A minibinder for N-acetylglutamate synthase, mutant by mutant

A phenylalanine on one of the target's helices marks the spot where both helices of the starting binder converge. The target is a GNAT-family N-acetylglutamate synthase from Thermoactinomycetaceae, possibly just one domain of it, and the binder has 64 residues. Nobody has measured binding here; every structure and outcome is a computed prediction.

Target: MYSVRQANTKDRETIVRLLRQASVSDWGVECHPENFLMVDDCRSHQSVGTVGLEVYGTKGVLRSFVLEKRFRNAKSILELIGVILSHVQRSSLQEIYLITGINPDIFQVFGFEPLDWESLPEEIRSSAQNRNVGPQEGIPMIYRCGNNSSTKIEWDSKKV

Starting binder: SEEELLKRLIDYAKKFVEYIKKAEFFYDPNDPNRLVGKFPGDFEYITDEKLLELLKKVFGSIIQ

Predicted complex (target, then binder):
């Protein structure tokens, strides 16, 4: 069993460690650790991964999904994606964005759709540009929470 | 080929989407900020090393 929770200031060192082990930038961790989700192993009570989730009102941006090496197997990766998406569906967010550096087809399986760079919300596009991310680095994708039942992955929300 | 490998990964992910419908998601009674995912555990493991490396590349490609 895995769990997902919003990070706080006590998680800074753990987030930095996880990102550096994966050779991923720790940009924004020091100032805004709350923009990260912690992925915990329920058995050991240890954080085993993290993902960036930046919130702009009702919009979110997923970034930098990383796991401890021993959890980088298909079952763990996919189960943690499932918990992250379930977390998002239970939030107040209406739209989730990501930018992928590779073929977007797999993200469409999870209900994401490609969009033009110019169609990104200005605050999200500006944040990416400040990190030197533009059309040459990746393809923007959108997931619309709750409004498109034909493409929405239904998650079991009856428990709790 | 890389195109065939990607098609296999997409088919695997479609199977995962059906598997996740069987999962239970609930908030920890002792920590309402913590969402727990409980999966049945009968999902097929990827044993193909090239397919696993592509999966890792896909989710590692989410740009910061």
């Amino acid at each position: 069993m895995y769990s997902v929770r919003q990070a706080n200031t006590k998680d800074r060192e753990t987030i930095v460690r996880l990102l550096r082990q994966a050779s991923v930038s720790d940009w924004g961790v020091e100032c805004h650790p709350e923009n990260f989700l912690m992925v915990d192993d329920c058995r050991s009570h240890q954080s085993v991964g993290t993902v960036g989730l930046e919130v702009y009102g009702t919009k979110g941006v997923l970034r930098s999904f990383v796991l401890e090496k021993r959890f980088r197997n298909a079952k763990s990766i996919l189960e943690l994606i499932g918990v992250i998406l379930s977390h998002v569906q239970r939030s107040s967010l209406q739209e989730i964005y990501l930018i992928t550096g590779i073929n977007p087809d797999i993200f469409q399986v999870f209900g994401f759709e490609p969009l033009d760079w110019e169609s990104l919300p200005e605050e999200i596009r500006s944040s990416a540009q400040n990190r030197n991310v533009g059309p040459q680095e990746g393809i923007p994708m959108i997931y619309r929470c709750g409004n498109n039942s034909s493409t929405k992955i239904e998650w079991d929300s009856k428990k709790v | 080929s890389e195109e065939e490998l990607l098609k296999r990964l997409i088919d695997y992910a479609k199977k995962f989407v059906e598997y996740i419908k069987k999962a239970e998601f609930f908030y920890d009674p002792n920590d309402p900020n913590r969402l727990v995912g409980k999966f049945p555990g009968d999902f097929e493991y990827i044993t193909d090393e090239k397919l696993l490396e592509l999966l890792k590349k896909v989710f590692g490609s989410i740009i910061q």

That phenylalanine is target F110, part of a hydrophobic patch with L78, I106 and F107. The binder's second strand pairs with target Y2 and V4, and its tail with target I99. Each mutant is built on the best design so far, the incumbent, and substitutions stay only if the mutant beats it.

With L9→A + S61→E + I63→K, the predicted complex seems just as tightly bound. In the first helix, alanine still reaches target I106. Binder E61 loses serine's hydrogen bond to target T100, and K63 loses contact with target E137, but both keep their backbone hydrogen bonds, which may explain the tolerance.

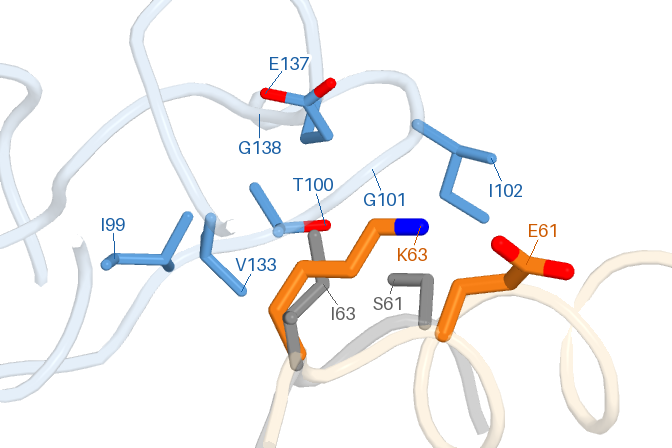
I63→K and S61→E near target I99, T100 and G101, with old side chains gray, new ones orange and target residues blue. In every panel, a dashed line is a polar contact in that particular model; the text counts only contacts that most of the models share.

If K14→L + F16→Y + F26→R is introduced, binding is predicted to weaken. Binder L14 still touches target V109, and position 26 had little contact to lose. Binder Y16 keeps its packing and adds hydrogen bonds to the backbone of target L78 and E79. Burying a hydroxyl can cost more than such bonds repay, but the contacts leave the loss unexplained.

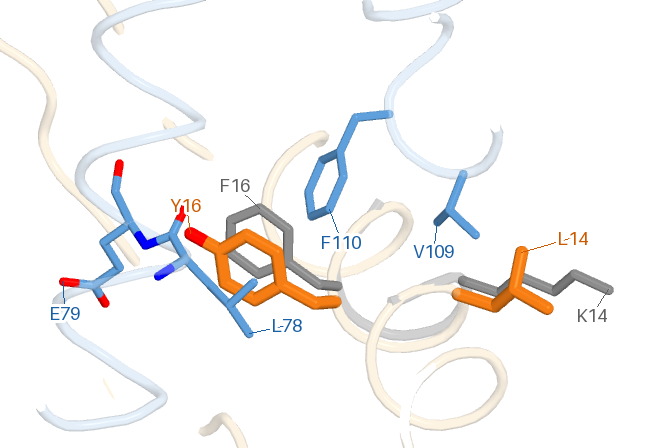
F16→Y and K14→L beside target L78, E79, V109 and F110.

The binder bearing Y12→W + V17→W + F59→M underperforms the incumbent in the prediction. The tryptophans reshuffle the first helix's contacts, both touching target F110. In the second helix, methionine keeps target I81 and reaches F65 but gives up I77, F107 and F110. A flexible chain probably fills this pocket less well than a ring, though the added tryptophans could also be responsible.

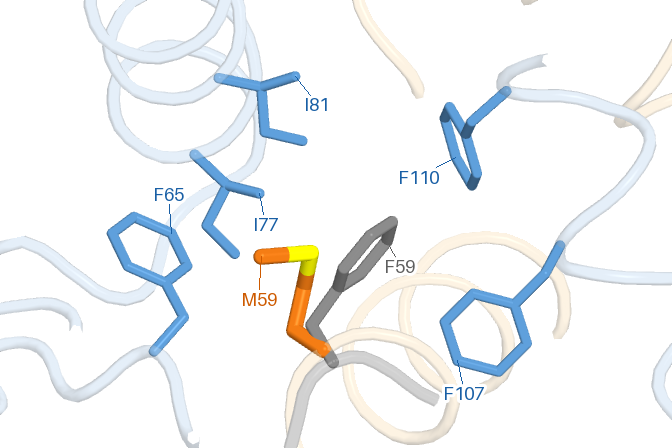
F59→M among target F65, I77, I81, F107 and F110.

For F39→N + L55→R, the computed verdict is a large loss. The binder can no longer be placed with confidence, so there are no new contacts to read. Its loop residue F39 had rested on target E79 and V83, and its L55 on target A74, I77 and L78. Polar or charged groups plausibly suit these largely greasy surfaces poorly.

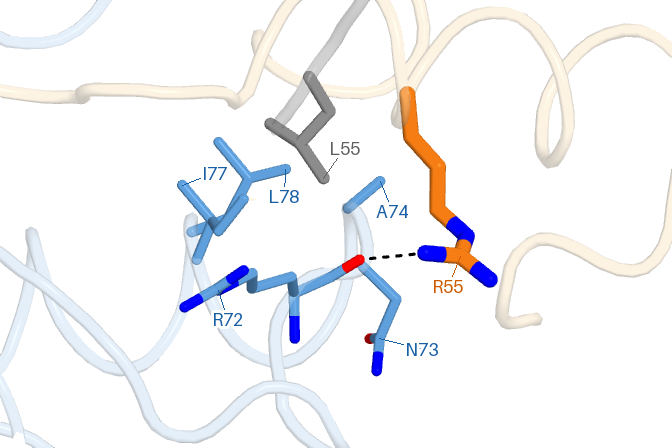
L55→R near target A74, I77 and L78.

Predicted engagement by the F16→W + I63→P mutant persists unchanged. Tryptophan covers target L78, E79 and F110 as phenylalanine did. Proline, which has no backbone NH, loses the hydrogen bond to target I99, and binder S61 loses its own to target G101. Either these tail bonds matter little or tryptophan compensates.

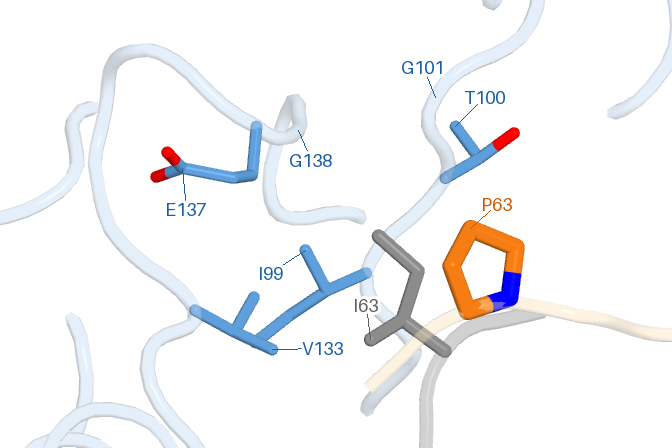
I63→P beside target I99, T100 and G101.

I20→Q + F39→L + F43→V is predicted to reduce affinity sharply. Binder Q20 trades packing on target G82 and W155 for a hydrogen bond to the target's L78 backbone. Binder L39 loses target V83, while V43 picks up target K75. Both large losses so far remove the ring at position 39, although neither does so alone.

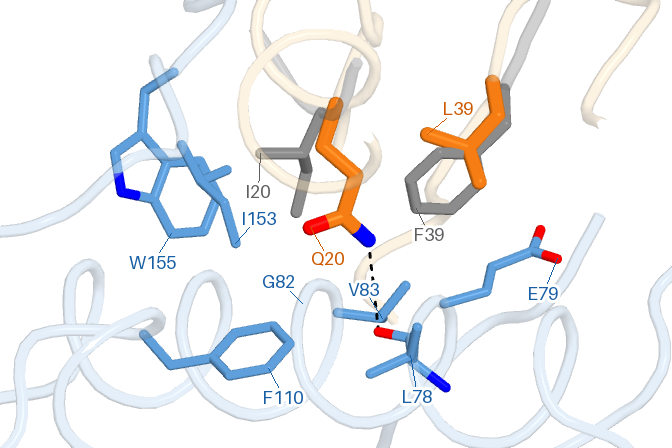
I20→Q and F39→L near target L78, E79, V83 and W155.

With A13→V + K56→I, the modelled complex seems more tightly bound. Valine meets target V109 and F110 as alanine did, perhaps filling the space more completely. Binder I56 only grazes target R72, but it removes a positive charge beside that arginine. Binder F59 also gains target I106. Either substitution could be helping, and both enter the incumbent.

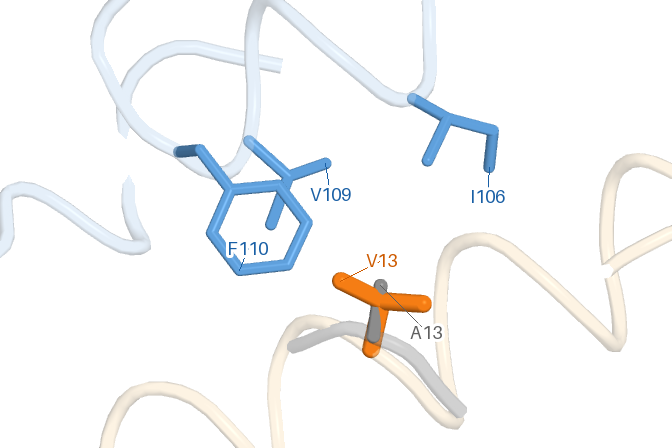
A13→V against target I106, V109 and F110.

If F39→W + Y45→F + I63→T is introduced, binding is expected to weaken. Tryptophan retains the old contacts and adds target G82. Binder loop residue 45, which in this incumbent hydrogen-bonds to target E79, loses that bond with its hydroxyl and touches only target K75. Binder T63 drifts off target I99. The lost hydroxyl is one reasonable suspect.

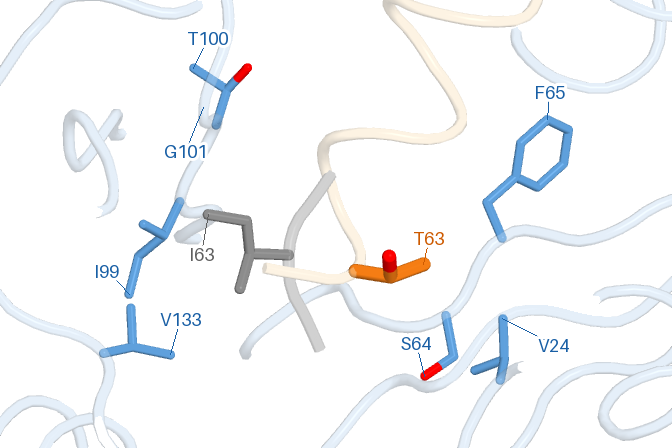
I63→T near target S64, I99 and V133.

The binder bearing F16→V + F25→Y + L35→T is predicted to underperform the incumbent. Valine reaches only target L78, letting go of E79 and F110. On the strands, binder Y25 loses target R90, and T35 gains a hydrogen bond to target H87 but loses S86 and R90. The new bond apparently cannot repay so much lost packing.

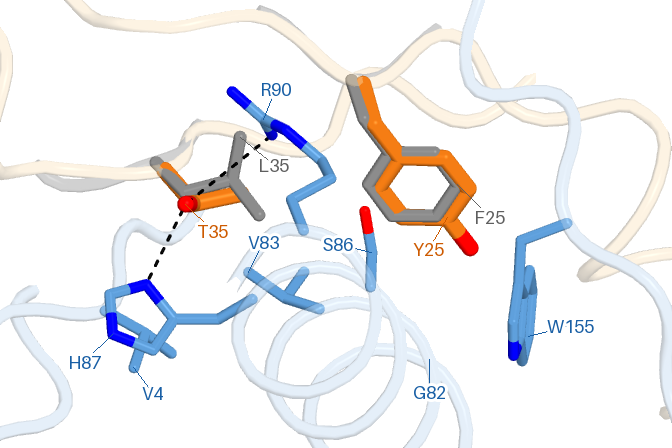
L35→T and F25→Y near target S86, H87 and R90.

For Y12→F + I63→T + Q64→E, the computed verdict is neutral. Binder F12 rests on target L78 without needing a hydroxyl. This time binder T63 keeps the backbone bond to target I99 and adds one to S64, while binder E64 adds a bond to the target's R63 backbone. Threonine is evidently tolerable here, which shifts suspicion for the earlier loss toward F39→W and Y45→F.

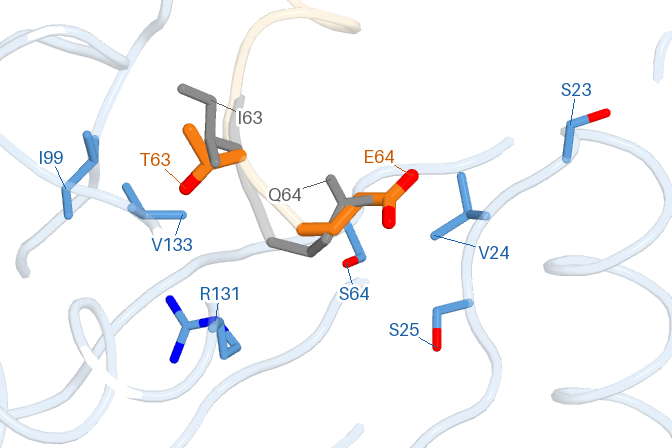
I63→T and Q64→E near target V24, S64, I99 and R131.

Engagement by the E24→D + V36→I mutant is predicted to hold steady. On the first strand, aspartate merely brushes target K158. On the second, isoleucine keeps target M1 and extends to C42, while binder F25 loses target R90. These small changes at the edge bring no net benefit.

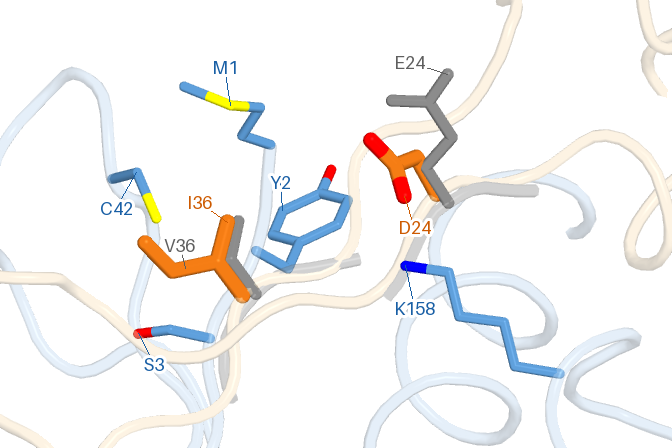
V36→I and E24→D near target M1, C42 and K158.

F16→R + V17→T + I63→L comes out as affinity-reducing in the prediction. Leucine reproduces isoleucine's contacts in the tail. In the first helix, however, binder R16 and T17 both lose target F110. Putting polar side chains over this hydrophobic patch is the likelier cost.

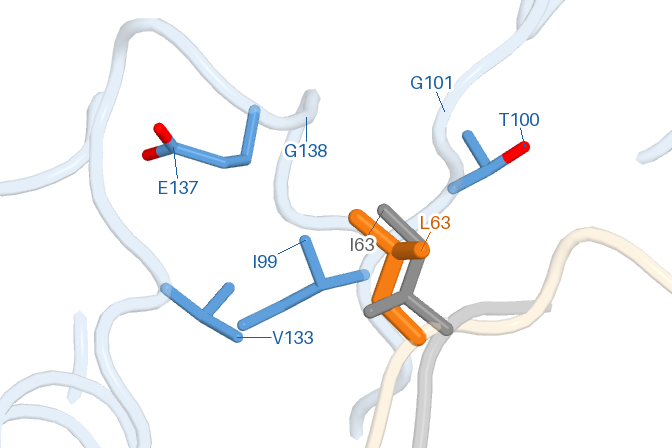
I63→L beside target I99, V133 and E137.

With Y27→V + I62→L, the predicted complex seems more loosely bound. Valine is too short to lie along target R90 as tyrosine did, and binder F25 loses that arginine too. Binder L62 keeps target R63, L98 and F107. The contacts point to the missing ring, since aromatics pack well against arginine, but leucine's different shape may also matter.

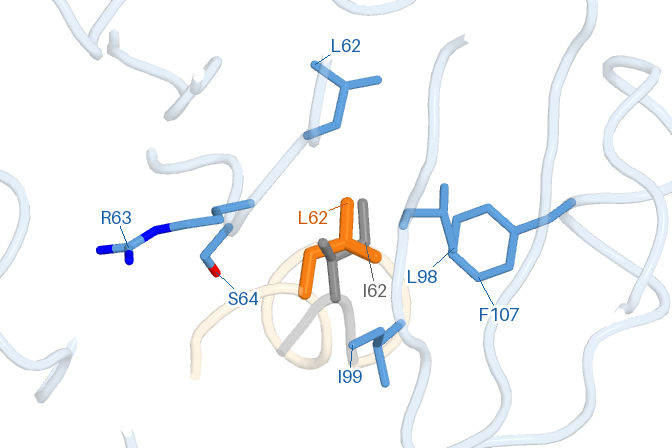
I62→L among target R63, L98 and F107.

If F26→Y + V58→T is introduced, binding is predicted to improve. Binder Y26 hardly meets the target. In the second helix, threonine keeps valine's branched shape and its packing on target I106 and F107, gives up I102, and hydrogen-bonds to N103. A hydroxyl with a partner at the rim of the patch is the more visible explanation, though it is not tested alone. Both substitutions are carried forward.

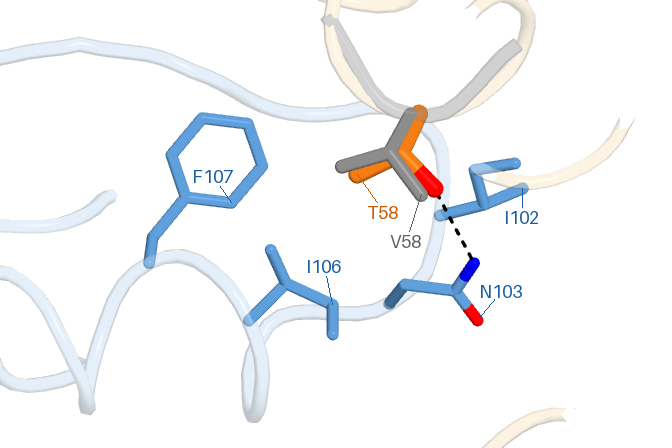
V58→T beside target I102, N103, I106 and F107.

The binder bearing L9→M + E24→P falls short of the incumbent in the prediction. Methionine still touches target I106, and position 24 stays clear of the target. Nearby, binder L6 loses target N103, and binder I10 loses target D105 and I106. Methionine may nudge the helix, or proline may strain the first strand.

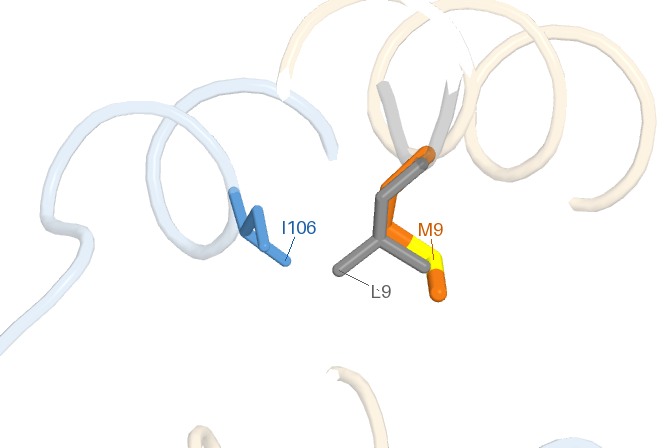
L9→M beside target I106.

For L9→F + V36→L + F39→I, the computed verdict is a large loss. Binder F9 keeps target I106, but its helix neighbors shed contacts. Binder L36 moves from target M1 to S3, and I39 exchanges target V83 for L78. Every mutant lacking an aromatic at 39 has fared much worse, suggesting that a broad ring is needed, though each carries other changes.

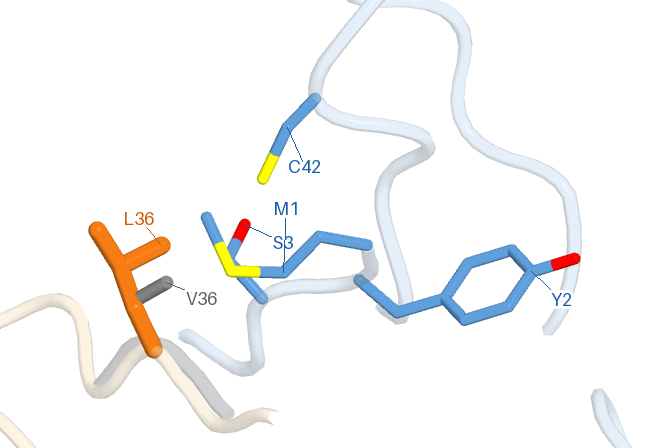
V36→L near target M1, S3 and C42.

Predicted engagement by the I20→A + E24→D + V36→I mutant intensifies. Alanine keeps target W155 and releases G82, binder D24 makes no lasting contact, and I36 again reaches target C42. The latter pair was neutral on an earlier incumbent, so alanine is the probable contributor. The contacts do not show why, though a smaller side chain might relieve crowding. All three are kept.

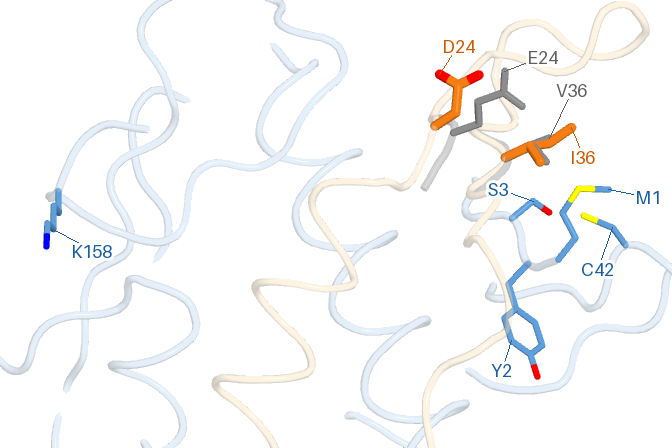
V36→I and E24→D near target M1, C42 and K158.

Y12→F + K38→E + I46→N is predicted to enhance affinity. Binder F12 keeps target A74 and L78, and E38 keeps target M1. Binder N46 leaves target A74, while its neighbor Y45 gains target L78. Y12→F appeared earlier in a neutral mutant, and the contacts single out no cause here. This mutant becomes the incumbent.

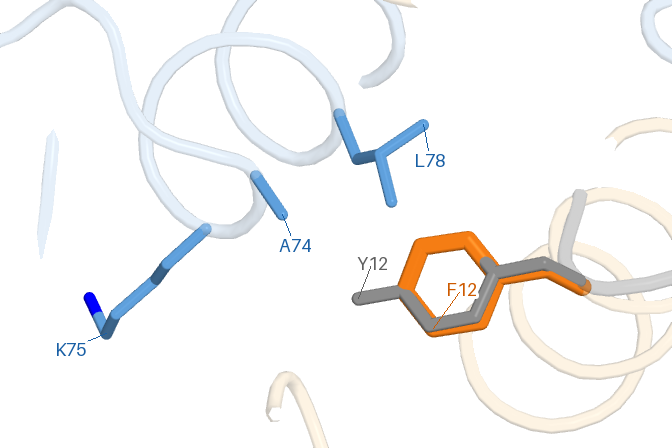
Y12→F beside target A74, K75 and L78.

That design is the overall best, predicted to bind far better than the start and modelled with a confident interface. It carries Y12→F + A13→V + I20→A + E24→D + F26→Y + V36→I + K38→E + I46→N + K56→I + V58→T.

Final binder: SEEELLKRLIDFVKKFVEYAKKADFYYDPNDPNRLIGEFPGDFEYNTDEKLLELLIKTFGSIIQ

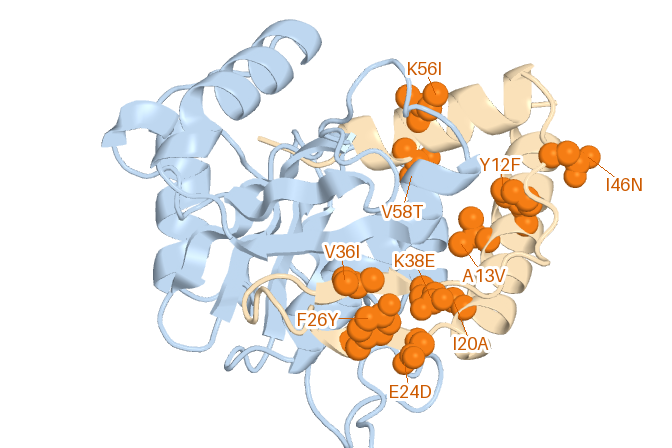
The final complex, with the target pale blue, the binder pale orange and side chains that differ from the start as orange spheres.

Since substitutions always come in groups, the lessons for single positions are inferences. The predictions favor a hydrophobic face over target L78, I106, F107 and F110: valine at binder positions 13 and 17, leucine at 55, and phenylalanine at 12, 16 and 59, with tryptophan tolerated at 16. Around it they favor F39 and Y45 beside target E79, Y27 and L35 against target R90, a small residue at 20 facing target W155, and threonine at 58 to hydrogen-bond with target N103. The best design also keeps its backbone pairing with target Y2, V4 and I99, while position 63 accepts varied side chains.

The predictions argue against losing the ring at 39, placing charges at 16 or 55, enlarging position 9, and trading hydrophobic packing for a lone hydrogen bond. Polar groups look most useful at the rim, where they can find a partner and leave the hydrophobic patch covered.